# Fitting a nanobody to a helix-turn-helix regulator

A methionine sits between two lysines on a helix of our target, a greasy side chain with a positive charge on either side. The target is a helix-turn-helix transcriptional regulator from Sutcliffiella, possibly just one domain of it, and the binder is a nanobody.

Target sequence: MPIKGFTCNLRLMFAEEKMKSPNFTQGKFAKRIGLSTTALSALVTERSLPSFEVAYSIAKELNRPIERIWVKFDDRVEVKESDRV

Starting nanobody: DVQLVESGGGLVHPGGSLRLSCAASGRTVSNFVMGWFRQAPGKDREFVAAIDMSNGRTYYADSVQGRFTISRDNDKNSVYLQMNSLKPEDTAVYYCAAYDLELDDGEPNDSVYWGRGTQVTVSS

Modelled complex:
Amino acid sequence: MPIKGFTCNLRLMFAEEKMKSPNFTQGKFAKRIGLSTTALSALVTERSLPSFEVAYSIAKELNRPIERIWVKFDDRVEVKESDRV
Amino acid sequence: DVQLVESGGGLVHPGGSLRLSCAASGRTVSNFVMGWFRQAPGKDREFVAAIDMSNGRTYYADSVQGRFTISRDNDKNSVYLQMNSLKPEDTAVYYCAAYDLELDDGEPNDSVYWGRGTQVTVSS
């Protein structure tokens, strides 16, 4: 369930990463950015939103813009990513 | 323990449409991320689209955004890829994939399942 109208694409992006790089795991990713596995799991399952510092670190490590990871689905977010019916 | 079977591939002219299907069996995939990858001859496998089976959220590669639509049917344990405005560069073998991130608890995870692929050819 989204928190404050943000959807989180981490599950989808981590699936893409695992399929491209078989050695990828959430645990290794958490370690590289200094985040506990519990904290990362809470973000992935949408039980929390990140601080700006954590969001910045995740975006940098994934090489993805923050707004592509956490998308405001009731806002001016680009419809092309979510224009399925 | 999950088997994925793709169907719906074929030959179409540029500008045409195809609908791919992927049926999963062995386990219910309602909590998986499912998606499509494609591989053209001589190229690396590339991401096309993914859907979170639990909530219906979708994610697309930039190259297909606006032309392809991924959808799910949890009752049929299946995902679909509607491909419109097809271009010759969309020619590839399309693979269905499924991933259970809930098993990725900090250990290496071999819970990625792949189908055998279906050929899509876009040619005049």

All structures and outcomes here are model predictions, and none comes from an experiment. Residues are numbered sequentially along each chain, without an antibody numbering scheme.

That methionine is the target's Met19, which the nanobody surrounds with Phe37, Ala97, Val112 and Trp114. Each design below mutates the nanobody and is compared with the parent sequence, the best one so far.

## Thr58 to Gln

Thr58, in CDR2, only grazes the target's Leu12. What does a longer polar side chain do? The design scores level with the parent sequence, which stays. Gln is just as peripheral as Thr.

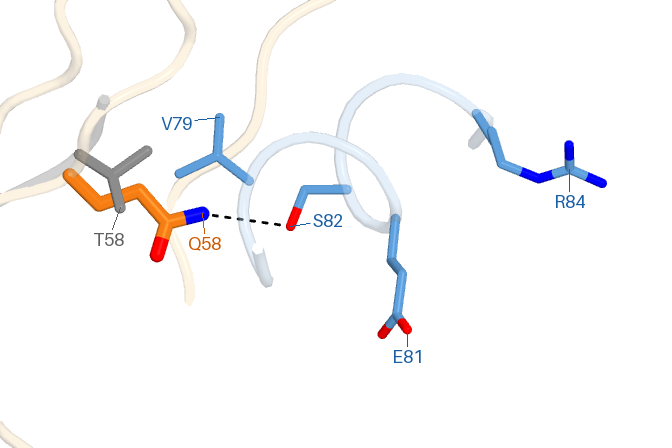
Thr58 to Gln near the target's Val79, Glu81, Ser82 and Arg84, with the old side chain gray, the new one orange and target residues blue. Only one of the repeated predictions is pictured each time, with dashes for its possible hydrogen bonds; the text follows the consensus of the predictions, so the two can differ.

## Val33 to Trp, Leu101 to Tyr, Gly106 to Ser

Val33 in CDR1 rests against the target's Arg11, Leu12 and Ala15. In CDR3, Leu101 meets target Arg11 and Gln26, while Gly106 has no stable partner. How do three larger residues fare? Predicted affinity decreases, and the design is dropped. No reliable pose emerges, so crowding around Arg11 is only a guess.

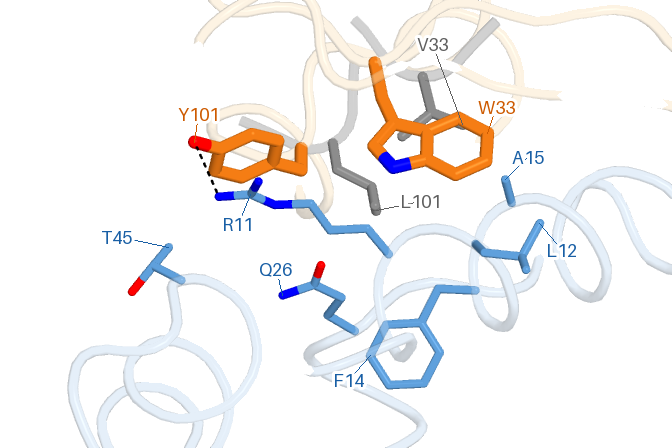
Leu101 to Tyr and Val33 to Trp, with target Arg11, Leu12, Ala15 and Gln26.

## Arg57 to Ile

Arg57 in CDR2 lies against the target's Thr7 and forms a salt bridge with its Glu46. What happens with a hydrophobic residue here? The mutation is predicted to impair binding and is discarded. The pose is uncertain, but Ile cannot form that salt bridge, a plausible cause.

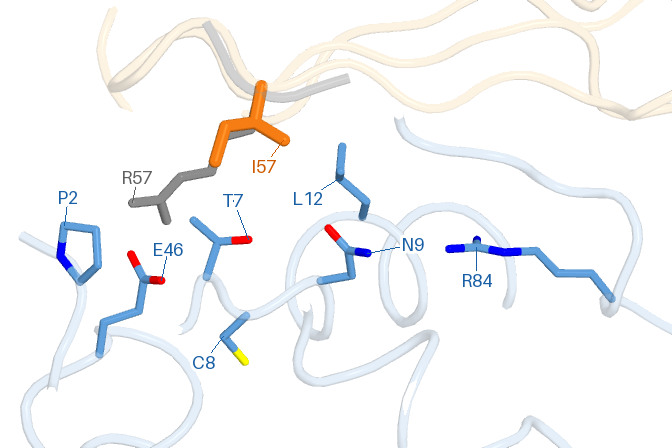
Arg57 to Ile, with target Thr7, Leu12 and Glu46.

## Val112 to Tyr

Val112 in CDR3 touches the target's Lys18 and Met19. How does a ring compare? It scores below the parent sequence and is set aside. The model cannot place this nanobody with confidence; a rigid ring may be awkward here.

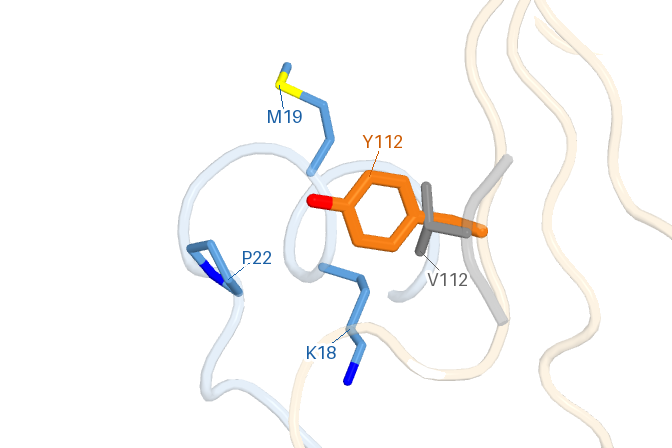
Val112 to Tyr, with target Lys18, Met19 and Pro22.

## Ala50 to Ile, Asn55 to Tyr, Asp104 to Gln

In CDR2, Ala50 brushes the target's Leu12 and Asn55 has no lasting contact. Asp104 in CDR3 touches target Thr25 and Gln26, hydrogen bonding to the latter's backbone. What is the net effect of changing all three? Predicted affinity is about unchanged, so the parent sequence stays.

Ile50 reaches target Leu12, Ala15, Glu16 and Met19, but Gln104 loses the hydrogen bond and Tyr55 finds no partner. The pose shifts, and the nanobody's Tyr59 leaves Leu12. Gains and losses may cancel.

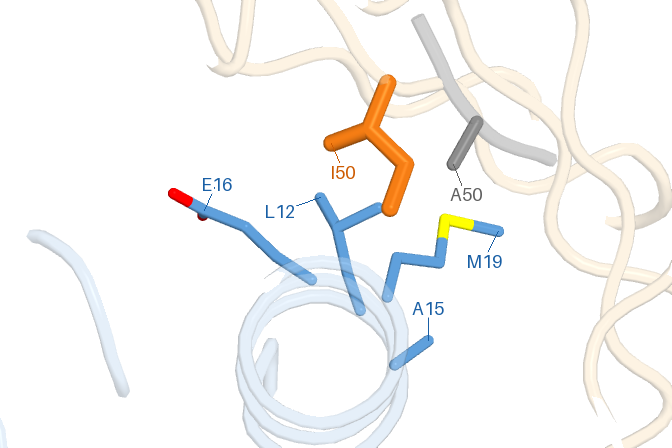
Ala50 to Ile, with target Leu12, Ala15, Glu16 and Met19.

## Arg57 to Thr, Leu101 to Ile

Arg57 pairs with the target's Glu46, and Leu101 leans on its Arg11 and Gln26. How do two beta-branched replacements do? They are predicted to destabilize the complex and are not kept. There is no dependable pose, though removing the arginine could be explanation enough.

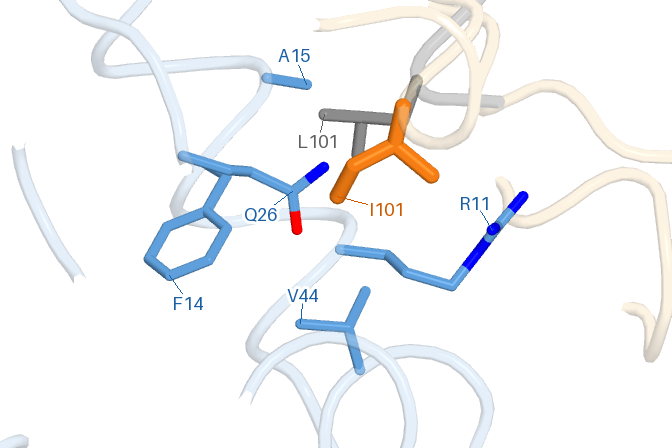
Leu101 to Ile, with target Arg11, Phe14, Ala15 and Gln26.

## Tyr59 to Leu

Tyr59 in CDR2 covers the target's Leu12 and Met13 and hydrogen bonds to its Arg64. What follows from removing the ring and hydroxyl? Predicted affinity increases sharply, and this becomes the parent sequence.

Leu keeps both hydrophobic contacts without the hydrogen bond, and the nanobody's Asp52 gains packing against target Arg11. A compact aliphatic side chain probably fits this greasy patch better, and an exposed hydrogen bond may be worth little when water competes for it.

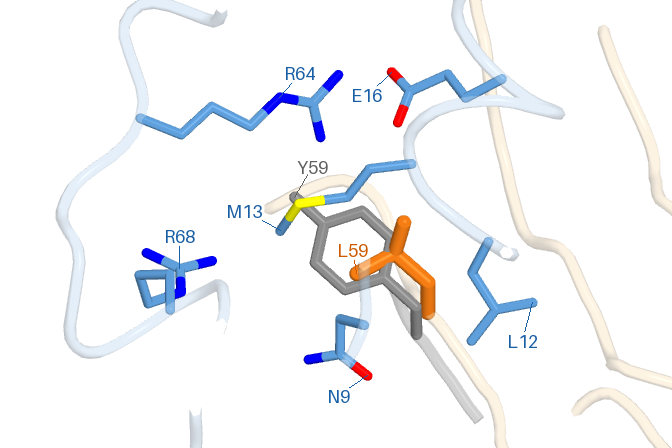
Tyr59 to Leu, with target Leu12, Met13, Glu16 and Arg64.

## Phe32 to Met, Leu59 to Tyr, Tyr99 to Asp

Phe32 in CDR1 skims the target's Arg11, Leu59 covers its Leu12 and Met13, and Tyr99 in CDR3 lies along its Ala15 and Lys18. Where does this trio land? It scores far below the parent sequence and is dropped.

Met32 makes no steady contact, Tyr59 hydrogen bonds to target Arg64 and Arg68, and Asp99 forms a salt bridge with Lys18. Despite these polar bonds, undoing Leu59 is the likeliest cause, given that mutation's effect alone.

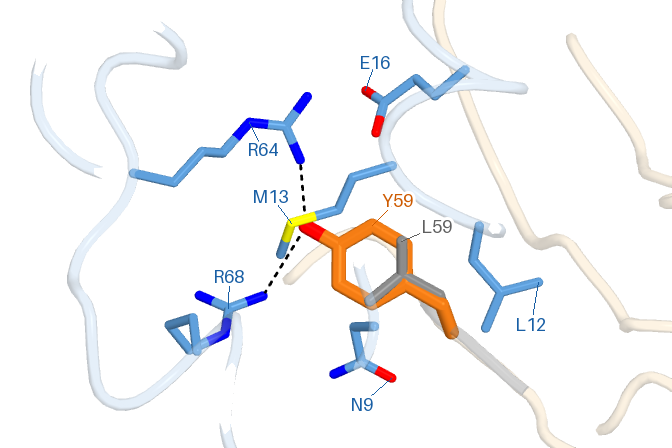
Leu59 to Tyr, with the old binder laid onto the new pose beside target Leu12, Met13, Arg64 and Arg68.

## Tyr99 to Asn, Leu101 to Pro

Tyr99 contacts the target's Ala15 and Lys18, and Leu101 its Arg11. What do smaller residues do for CDR3? The pair is predicted to improve binding and is carried forward.

Asn99 keeps only Ala15, Pro101 hardly reaches Arg11, and the nanobody's Asp52 loses its packing there. These contacts do not explain the gain. Proline may stiffen the loop, but this design cannot separate the two mutations.

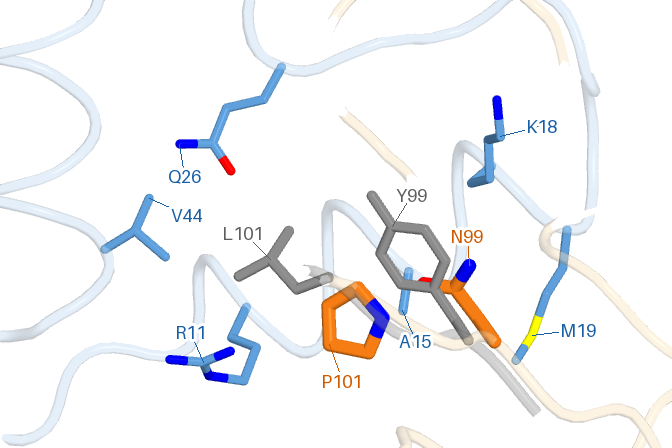
Tyr99 to Asn and Leu101 to Pro, with target Arg11, Ala15 and Lys18.

## Arg57 to His, Leu59 to Trp

Arg57 holds the target's Thr7 and Glu46, and Leu59 its Leu12 and Met13. How do two rings fare in CDR2? Predicted affinity decreases steeply, and neither is kept.

His57 retains Thr7 but loses the salt bridge. Trp59 adds contacts with target Arg64 and Arg68 and a hydrogen bond to Glu16. The missing charge and the added bulk could both contribute.

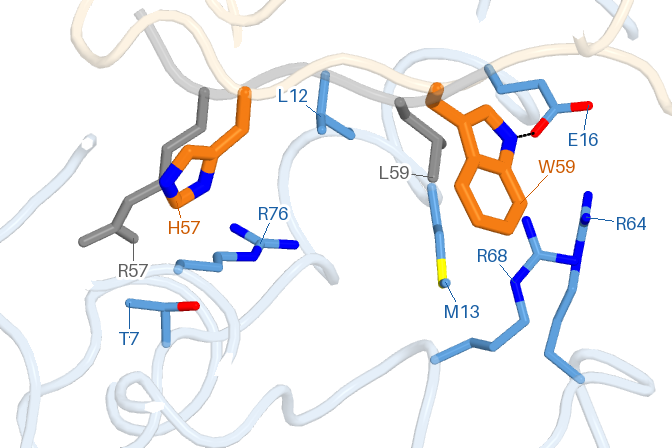
Leu59 to Trp and Arg57 to His, with target Thr7, Leu12, Glu16, Arg64 and Arg68.

## Asp52 to Leu, Leu59 to Lys, Pro108 to Trp

Asp52 in CDR2 forms a salt bridge with the target's Arg11 and touches its Leu12. Leu59 covers target Leu12 and Met13, while Pro108 in CDR3 grazes Lys18, Pro22 and Asn23. What does rearranging the charges do? It is predicted to destabilize the complex severely, so the parent sequence stands.

Leu52 touches Arg11 without pairing charges, and Trp108 has no stable contact. Lys59 leaves the greasy patch to pair with target Glu16, close to the like-charged Arg64. The nanobody also loses the salt bridges from its Arg57 to Glu46 and its Asp62 to Arg68. The cost is probably shared.

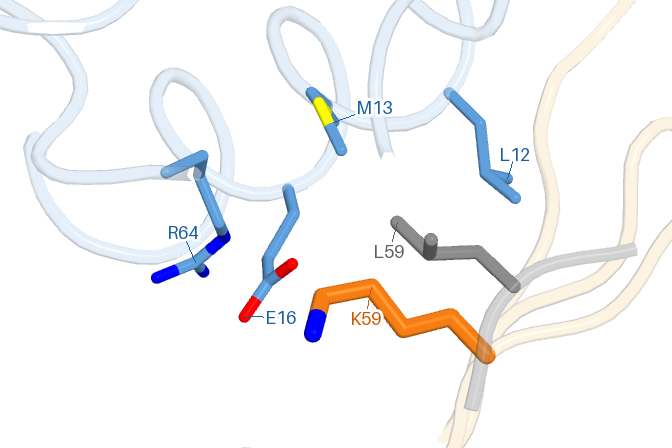
Leu59 to Lys, with target Leu12, Met13, Glu16 and Arg64.

## Arg57 to Gly

Arg57 reaches the target's Thr7 and Glu46. What if it has no side chain at all? The design scores below the parent sequence and is discarded. Gly loses both partners and merely skirts target Leu12, suggesting that arginine's reach and charge matter.

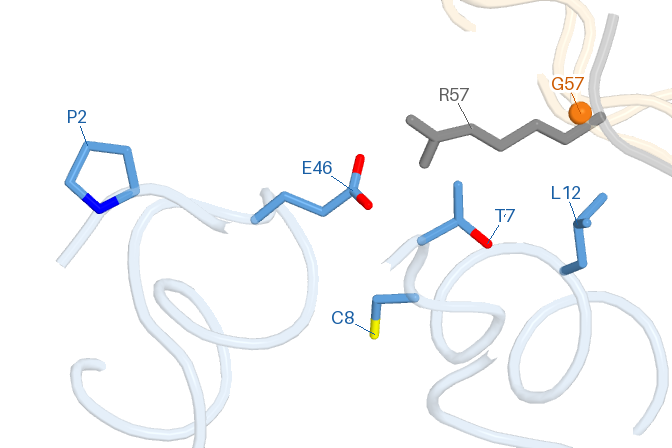
Arg57 to Gly, with target Thr7, Leu12 and Glu46.

## Asn99 to Asp

Asn99 sits against the target's Ala15. What does a negative charge change? Predicted affinity holds steady, and Asn stays. Asp gains packing and a salt bridge with target Lys18, but the cost of stripping water from the charges may offset this.

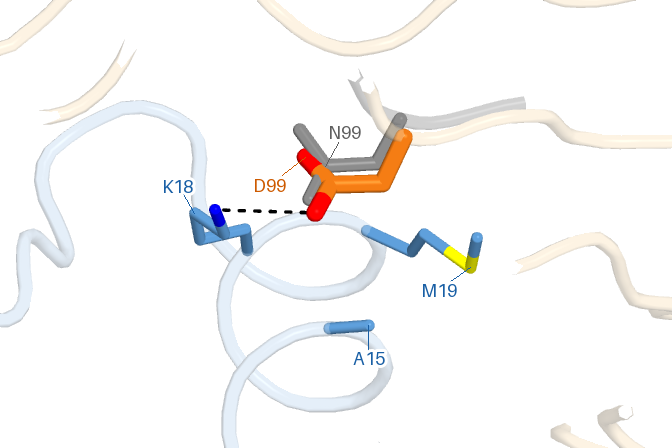
Asn99 to Asp, with target Ala15, Lys18 and Met19.

## Val33 to Leu, Thr58 to Tyr

Val33 nestles among the target's Arg11, Leu12 and Ala15, and Thr58 brushes its Leu12. What comes of enlarging both? The mutations are predicted to impair binding and are dropped.

Both positions keep their partners, but the pose shifts and the nanobody's Leu59 picks up target Asn9. Position 33 may be short of room, though Tyr58 could also be responsible.

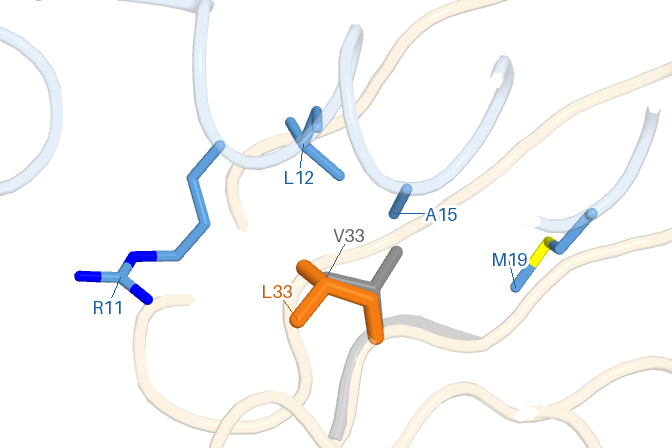
Val33 to Leu, with target Arg11, Leu12, Ala15 and Met19.

## Ile51 to Ser, Ala98 to Leu, Gly106 to Tyr

Ile51 in CDR2 and Ala98 and Gly106 in CDR3 lightly touch the target's Leu12, Met19 and Thr25, respectively. How much do they matter? The design scores on a par with the parent sequence, which is retained.

Ser51 and Leu98 remain marginal and Tyr106 has no steady partner, which may explain the tie. The backbone of the nanobody's Pro108 gains a hydrogen bond to target Lys18, with no evident net benefit.

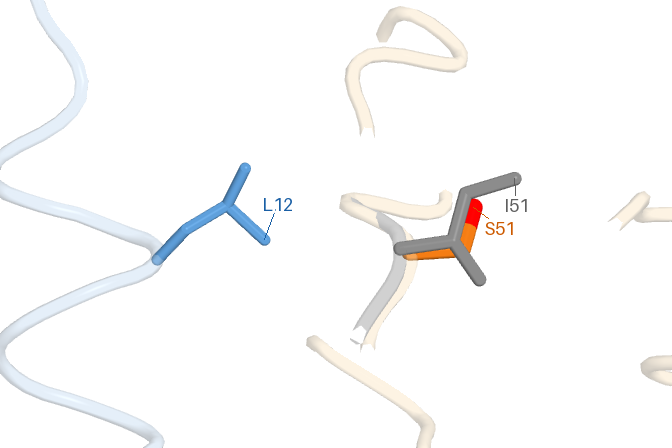
Ile51 to Ser, with target Leu12.

## Arg57 to Ile, Pro108 to Trp

Arg57 engages the target's Thr7 and Glu46, while Pro108 skims its Lys18, Pro22 and Asn23. How do these hydrophobic replacements behave together? Predicted affinity decreases markedly, and both are discarded.

The pose shifts, Ile57 settles against target Leu12, and Trp108 finds no lasting contact. The lost salt bridge is again a suspect, although Trp108 may add to the penalty.

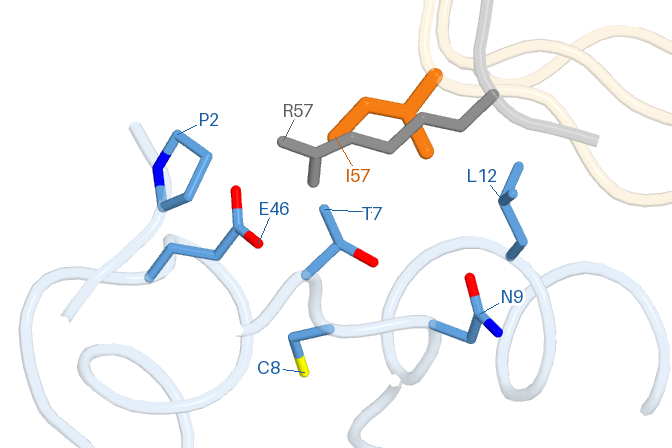
Arg57 to Ile, with target Thr7, Leu12 and Glu46.

## Phe32 to Met, Ser54 to Thr, Val112 to Lys

Phe32 in CDR1 and Ser54 in CDR2 now have no steady target contact, while Val112 touches the target's Lys18 and Met19. What does this combination do? It is predicted to stabilize the complex and becomes the parent sequence.

Met32 and Thr54 just reach target Arg11. Lys112 keeps valine's contacts and adds hydrogen bonds to the target backbone at Lys18 and Ser21. The nanobody's Asn99 gains a hydrogen bond to Ala15's backbone and packing with Lys18 and Met19. Lysine looks the likeliest contributor, since its flexible chain can pack while its amine reaches backbone carbonyls, but it is not tested alone.

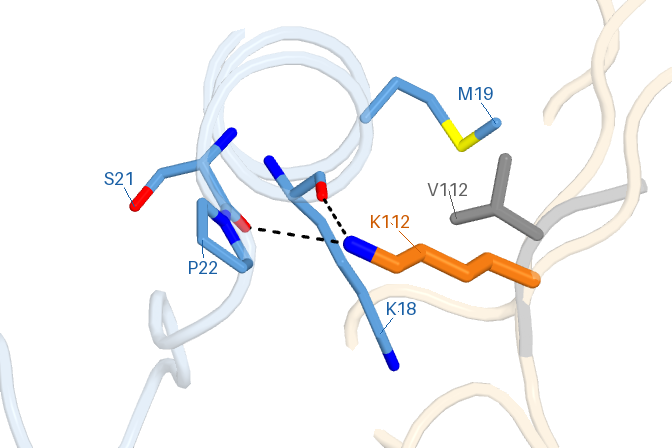
Val112 to Lys, with target Lys18, Met19, Ser21 and Pro22.

## Asn99 to Tyr

Asn99 now touches the target's Ala15, Lys18 and Met19 and hydrogen bonds to Ala15's backbone. How does the original tyrosine compare? It is predicted to impair binding, so Asn stays.

Tyr loses the hydrogen bond and Met19. The nanobody's Asp104 gains a salt bridge with target Lys18, but its Asp100 loses a backbone hydrogen bond there, and its Pro101 leaves target Arg11 and Phe14. A small residue probably lets CDR3 lie closer to the helix.

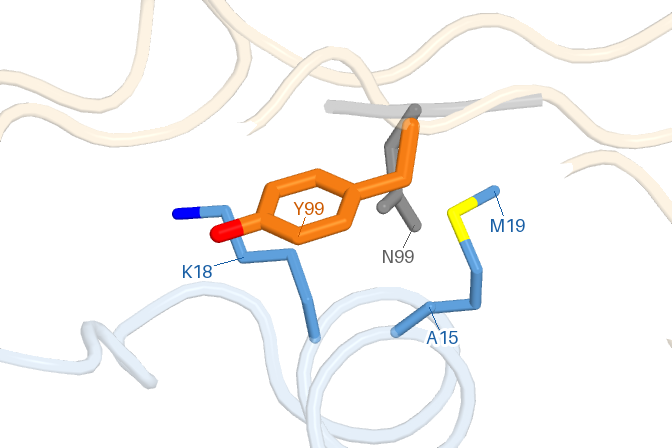
Asn99 to Tyr, with target Ala15, Lys18 and Met19.

## What this target wants

The best design carries Met32, Thr54, Leu59, Asn99, Pro101 and Lys112. It scores far above the starting nanobody, with a confidently predicted interface.

Best sequence: DVQLVESGGGLVHPGGSLRLSCAASGRTVSNMVMGWFRQAPGKDREFVAAIDMTNGRTLYADSVQGRFTISRDNDKNSVYLQMNSLKPEDTAVYYCAANDPELDDGEPNDSKYWGRGTQVTVSS

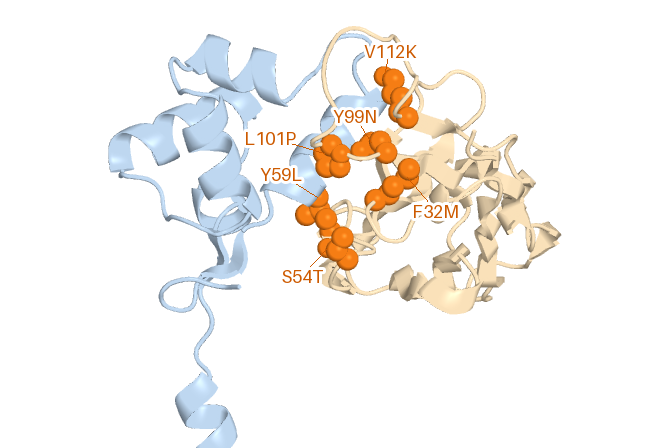
The final complex, with the target pale blue, the nanobody pale orange and side chains that differ from the start as orange spheres.

The predictions favor leucine at nanobody position 59, over the target's Leu12 and Met13, and arginine at 57, paired with its Glu46. Two more salt bridges, from nanobody Asp52 to target Arg11 and Asp62 to Arg68, remain in place, though neither is tested alone. The nanobody's Phe37, Ala97 and Trp114 surround target Met19, and its Val33 fits against Arg11 and Ala15.

In CDR3, the predictions favor a small polar residue at 99. Pro101 and Lys112 suit the modelled interface too, though each arrives with other mutations. Asn99, Asp104 and Lys112 all hydrogen bond to the target's backbone.

They argue against replacing Arg57 and against tyrosine at 59, 99 or 112. With less certainty, they also disfavor tryptophan or lysine at 59 and extra bulk at 33. On this surface, a close fit appears to count for more than an added polar bond.